The target is a STAS domain-containing protein from Streptomyces.

Target sequence: MYLSNYHIADRLVIEVPEIIDIANTGQVAAGLEDLLRAPAANGVVIDLRAPIITVAGLQTLLSCQRTAREHGVTLSVAADRPMVRKAFRLTGVHRTIPVHSSLADALAAA

Starting binder: MNSEAEELIYVLVLANIRYLREKKKSGFSEKEIEKIIKKFLKEAKKFLKENSDLNDEDLKIDESEFISFIERKVNQ

Predicted structure:
Amino acid sequence: MYLSNYHIADRLVIEVPEIIDIANTGQVAAGLEDLLRAPAANGVVIDLRAPIITVAGLQTLLSCQRTAREHGVTLSVAADRPMVRKAFRLTGVHRTIPVHSSLADALAAA
Amino acid sequence: MNSEAEELIYVLVLANIRYLREKKKSGFSEKEIEKIIKKFLKEAKKFLKENSDLNDEDLKIDESEFISFIERKVNQ
């Protein structure tokens, strides 16, 4: 699956505009992992724009974090929707993957 | 019952609504749809237990009420 992406300074931003669900998680994961293997950047920010997230979505992001670590690349998430950030917090995923309320905050924290 | 945890469980399962509607449209019976909903509920609880401080008491939910709610959304 093609995922829109661009560089800002030394970071690669990858846009994920849709809900990651059981039907698309394989395609989304493949797209993310392709970019993570050669980001041409010191770090990656995944920009989650969907209003909600599934278990499949959270599992995809955890898999991406493992891939990023394997390639020596930092990974963080920008999630502007409160329910997505709440899902990170209540599941504990925020302890593994930094999550920010905006892309600007995610880029500034690196 | 933790009300934030219950809300999250509802959200995590409802986020698969497109998949559930597609299965119904493809000819899955109500019983087959119910089985999938139960699987998603079990997966959501397992994920929360494995990745959070939430315990079984925090994740206790009326399964019959939950399934009825999701099925109503599938049928909308």

All structures and effects described here come from computation, and none from experiment.

With F40->L, the binder is predicted to bind far better. Position 40, on its second helix, rests against target I22 with either side chain, so the contacts don't explain the gain. Perhaps the smaller, more flexible leucine fits this loop residue more comfortably. This candidate becomes the current lead.

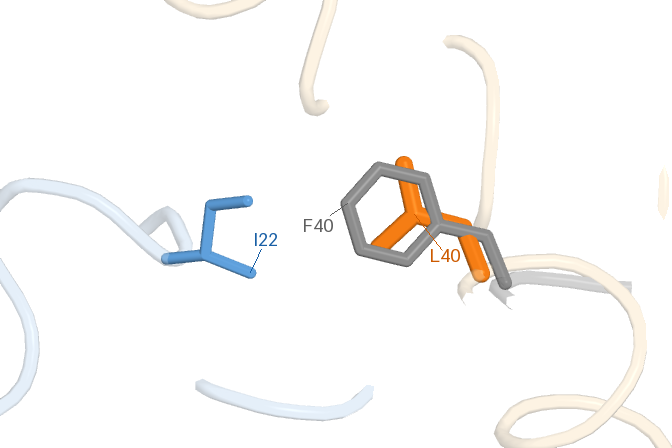
F40->L beside target I22, with the old side chain in gray, the new one in orange and target residues in blue. These views use one predicted model apiece and draw its polar contacts as dashes; the text counts only contacts that most of the models share.

The predicted outcome of A15->S, on the first helix, is a large loss. Serine keeps alanine's packing on target I52 and T54 and adds a hydrogen bond to the I53 backbone. That bond may not repay the cost of fitting a hydroxyl into a tight spot, so alanine stays.

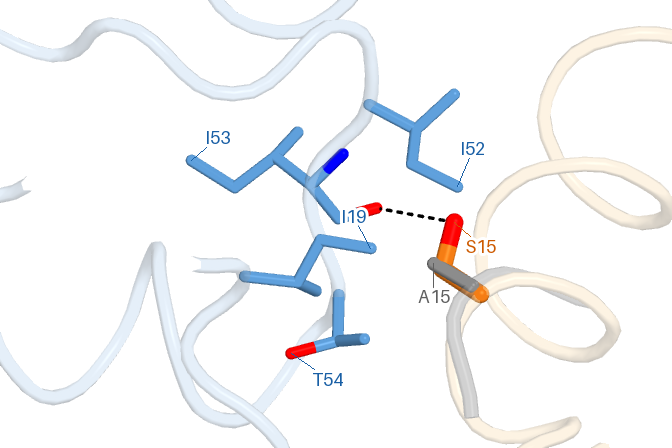
A15->S with target I19, I52, I53 and T54.

For the N16->K variant, modelled binding is much weaker than the current lead's. The asparagine donates a hydrogen bond to the backbone of target I22, while the lysine variant has no reliable placement. A long, charged side chain probably cannot reproduce that short-range bond, and N16 is retained.

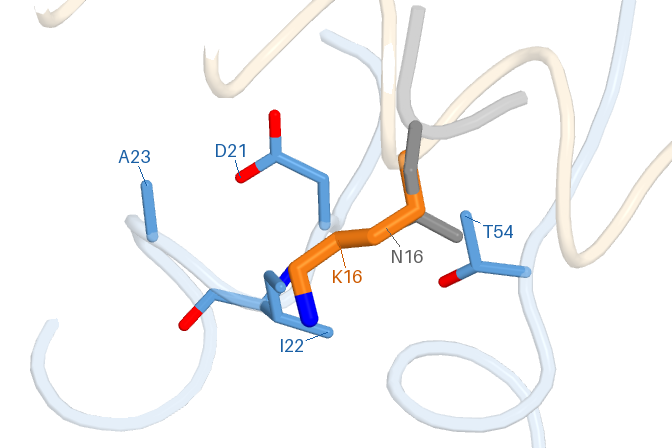
N16->K, overlaid on the earlier design's pose, near target D21, I22, A23 and T54.

The A15->R + L48->A candidate is predicted to bind far less tightly than the current lead. Binder A15 lay against target I52 and T54, and L48, on the second helix, against T91. No dependable pose emerges now. Crowding by arginine or lost packing at 48 could be responsible, and both substitutions are dropped.

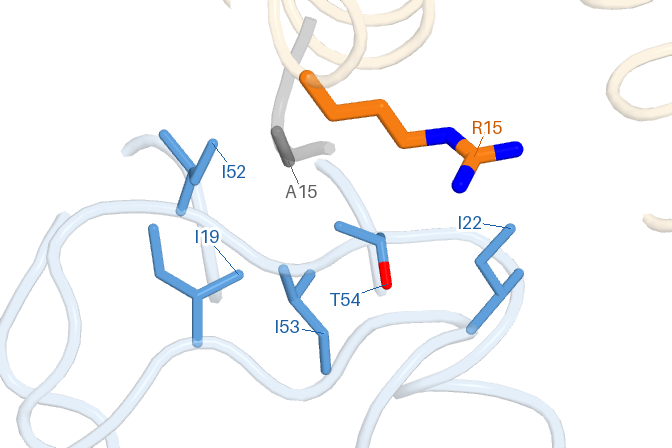
A15->R with target I19, I22, I52, I53 and T54.

As for E4->V + E7->K, the binder is expected to bind worse. Both first-helix glutamates formed salt bridges with target K86. Valine keeps only the packing on target L90, and lysine finds no lasting partner. Binder D53 gains a salt bridge with target R95, but N16 loses its backbone hydrogen bond. Removing negative charge beside K86 plausibly hurts, and the pair is set aside.

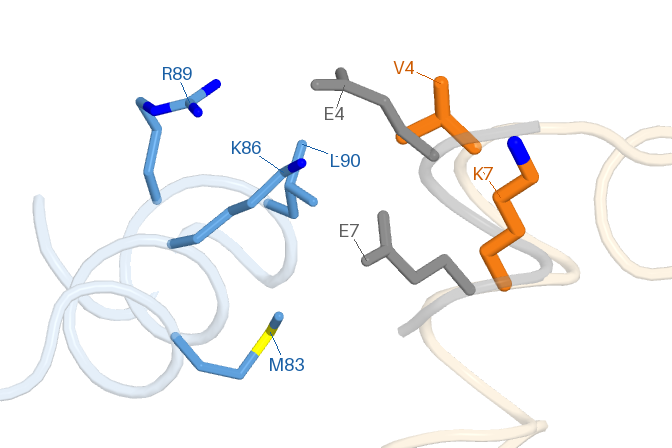
E4->V + E7->K with target M83, K86, R89 and L90.

The computed effect of L12->Q is a steep decline. This first-helix leucine nestles against target I53, T54 and V55. Glutamine still touches the last two and hydrogen-bonds to the I53 and V55 backbone, but binder V11, A15 and L40 all lose packing contacts. The amide seems a poor exchange for a snug nonpolar fit, so leucine remains.

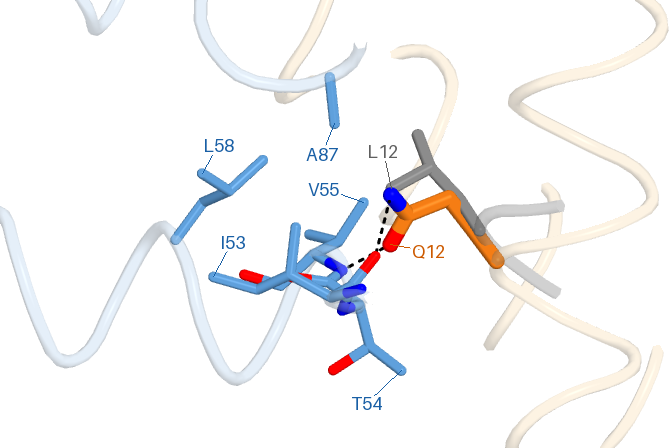
L12->Q with target I53, T54, V55, L58 and A87.

For L12->K, predicted binding falls far below the current lead's. Leucine's packing on target I53, T54 and V55 gives way to a complex that cannot be modelled with confidence. Burying a charge on this largely nonpolar patch is probably costly, and the substitution is discarded.

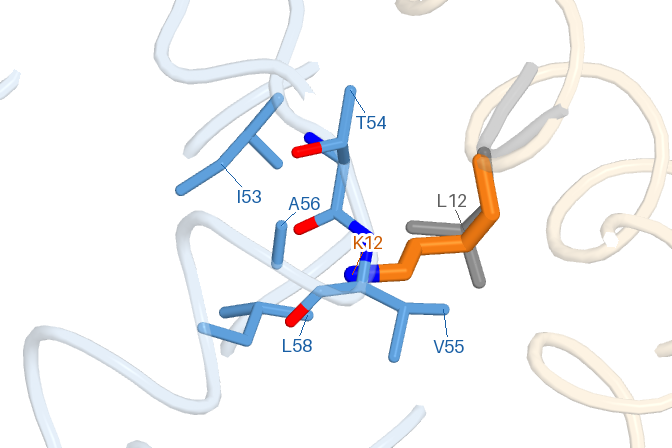
L12->K, superimposed on the earlier design's pose, near target I53, T54, V55, A56 and L58.

The E6->V + L8->I candidate is predicted to bind more tightly than the current lead. Both positions lie on the first helix, where 6 has no persistent target contact before or after. Isoleucine at 8 keeps leucine's packing on target A87 and L90 and also reaches K86. Its branched shape may suit that helical surface, though neither substitution is tested alone. Both are carried forward.

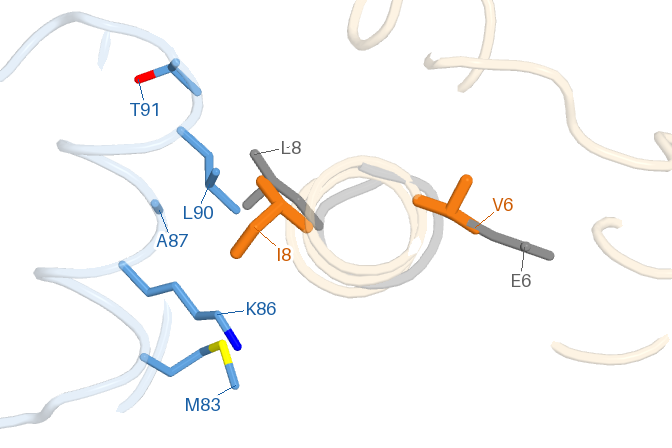
E6->V + L8->I with target M83, K86, A87, L90 and T91.

With the reversion L40->F, the binder is predicted to bind far worse. Again, either residue touches target I22. Binder R18 gains salt bridges with target E18 and D21, and A15 reaches I53, while L12 loses I53 and Y19 loses A23. The ring may shift how the binder sits. Leucine, now favored in two backgrounds, is kept.

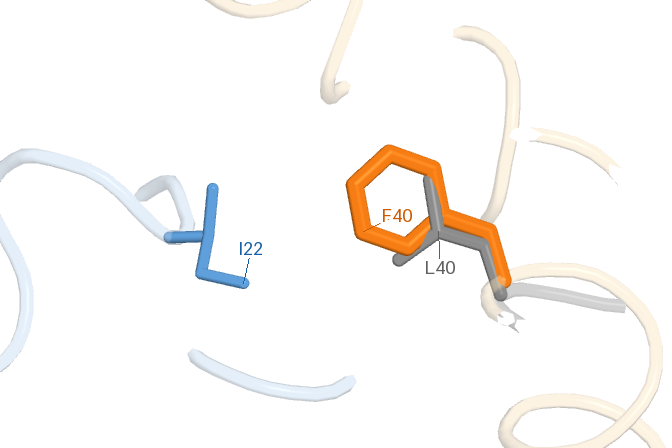
L40->F beside target I22.

The modelled outcome of L48->W + S52->F is a large loss. Both binder positions keep their contact with target T91, with tryptophan extending to L90 and phenylalanine, in the loop after the second helix, to G92. Meanwhile binder E4 loses its packing on K86 and its salt bridges with K86 and R89. The added bulk may displace the first helix, and neither substitution is retained.

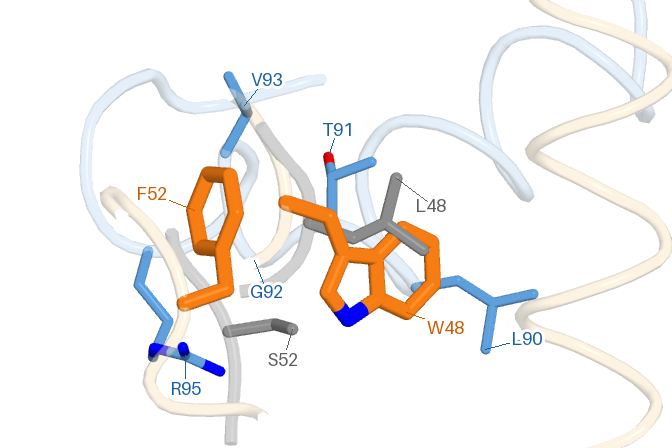
L48->W + S52->F with target L90, T91, G92, V93 and R95.

In the E7->D + L12->V variant, computed binding is much weaker than the current lead's, with no trustworthy pose. Both substitutions preserve chemistry but shorten the side chain. Aspartate may fall short of target K86, or valine may underfill leucine's place against I53, T54 and V55. Their effects cannot be separated, and both are dropped.

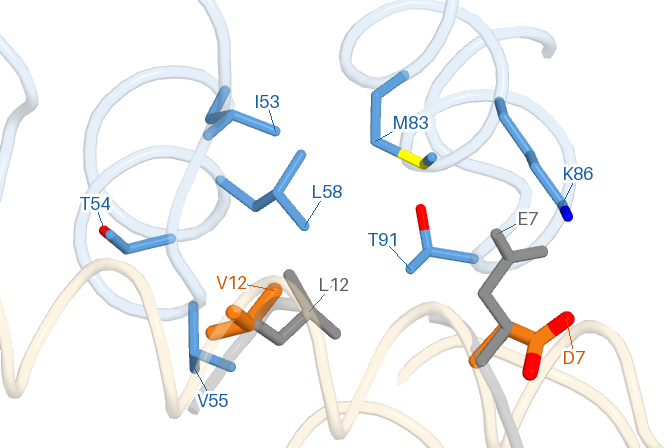
E7->D + L12->V with target I53, T54, V55, L58, M83, K86 and T91.

Taken alone, E7->K is expected to leave the binder holding the target far less tightly than the current lead does. The salt bridge to target K86 gives way to a potential repulsion, and the binder's placement becomes uncertain. This supports a need for glutamate here, although the milder loss alongside E4->V, in an earlier background, goes unexplained. E7 stays.

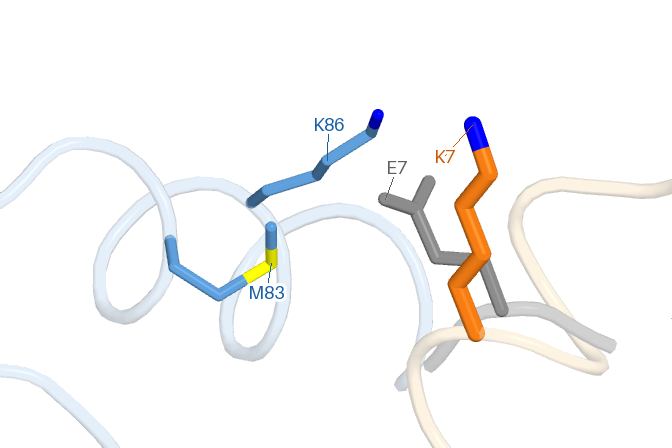
E7->K, overlaid on the earlier design's pose, near target M83 and K86.

As for L54->M, the binder is expected to bind far worse. This loop leucine only grazes target L90, yet the methionine variant yields no convincing pose. So marginal a contact doesn't account for the loss; leucine may instead help hold the binder's own shape. It is left in place.

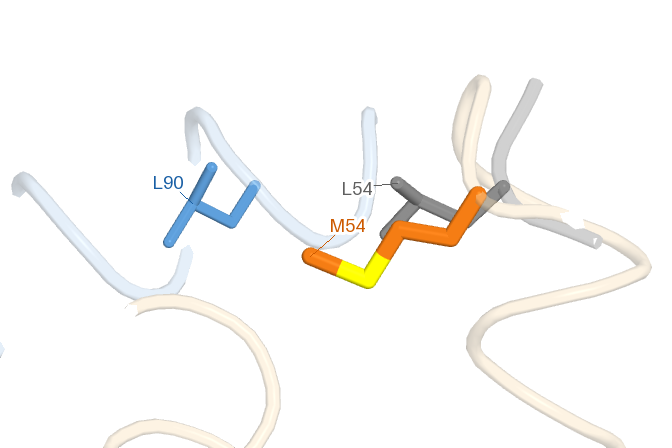
L54->M, superimposed on the earlier design's pose, near target L90.

The predicted result of A15->G is an improvement. Where alanine pressed on target I52 and T54, glycine just brushes them, along with I19 and D21. Binder E7 gains packing on target M83, while E4 loses its packing on K86. Glycine usually destabilizes a helix, but given the serine result, space here seems scarce, and removing the methyl may let the helix settle. This becomes the current lead.

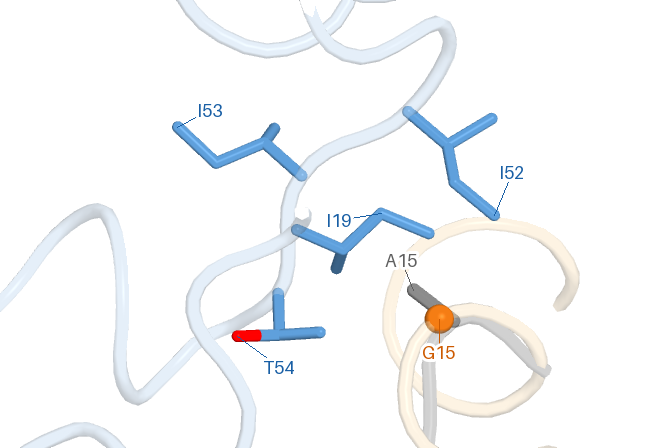
A15->G with target I19, I52, I53 and T54.

For L12->N, modelled binding is weaker than the current lead's. Asparagine keeps contact with target T54 and V55 and hydrogen-bonds to the V55 backbone, but gives up the packing on I53. As with glutamine, a backbone bond apparently cannot replace leucine's nonpolar surface, so L12 is kept.

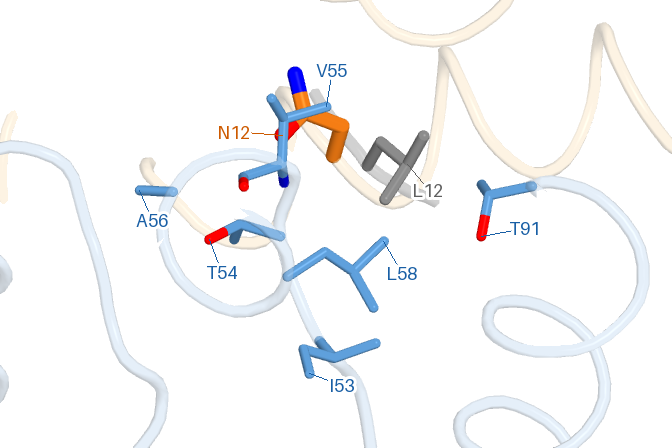
L12->N with target I53, T54, V55, A56, L58 and T91.

The V11->E candidate is predicted to bind far less tightly than the current lead. This first-helix valine lies against target I52 and M83, whereas glutamate abandons both for a salt bridge with K86. Binder Y19 picks up target I19, but E4 loses its bridges to K86 and R89, and E7 its packing on M83. The new charge seems to compete for K86 at the expense of hydrophobic contact, and it is rejected.

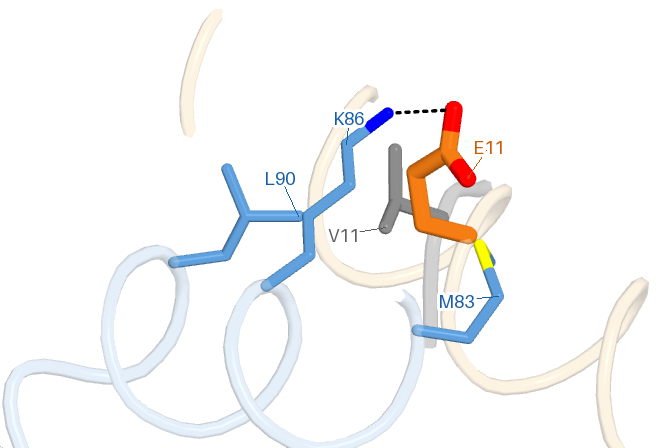
V11->E, with the old binder laid onto the new pose, near target M83, K86 and L90.

The best design overall carries E6->V + L8->I + A15->G + F40->L. It has a confidently modelled interface and is predicted to bind far better than the starting binder.

Final binder: MNSEAVEIIYVLVLGNIRYLREKKKSGFSEKEIEKIIKKLLKEAKKFLKENSDLNDEDLKIDESEFISFIERKVNQ

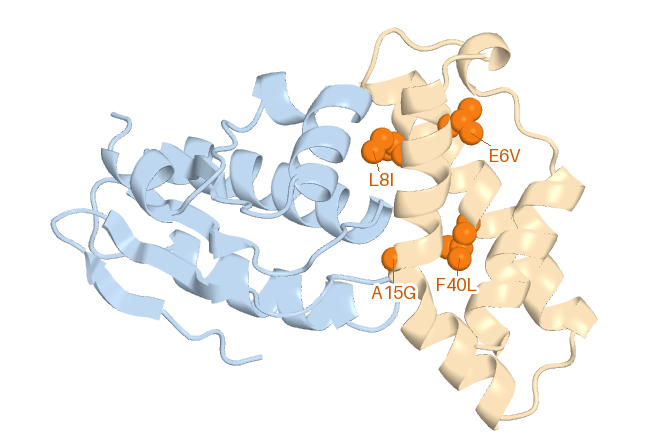
The whole final complex, with the target in pale blue, the binder in pale orange and side chains that differ from the start as orange spheres.

For this target, the predictions favor a closely fitted hydrophobic first helix: leucine at 12 against target I53, T54 and V55, valine at 11 against I52 and M83, and a nonpolar residue at 8 against K86, A87 and L90. Glycine at 15 appears to leave useful room. On the polar side, glutamates at 4 and 7 meet the target's basic K86 and R89 patch, and asparagine at 16 bonds to the I22 backbone.

On the second helix, leucine is preferred to phenylalanine at 40, beside target I22. Binder F47 spreads across target V55, L58, Q59, L62, T91 and V93 and looks like an anchor, though it is never varied. Binder L48 and S52 cover T91, and L54 is best left alone.

The predictions argue against polar or charged residues at 11 and 12, side chains larger than alanine at 15, lysine at 7 or 16, and paired aromatics at 48 and 52. An extra hydrogen bond or salt bridge is not expected to help when it costs existing nonpolar packing.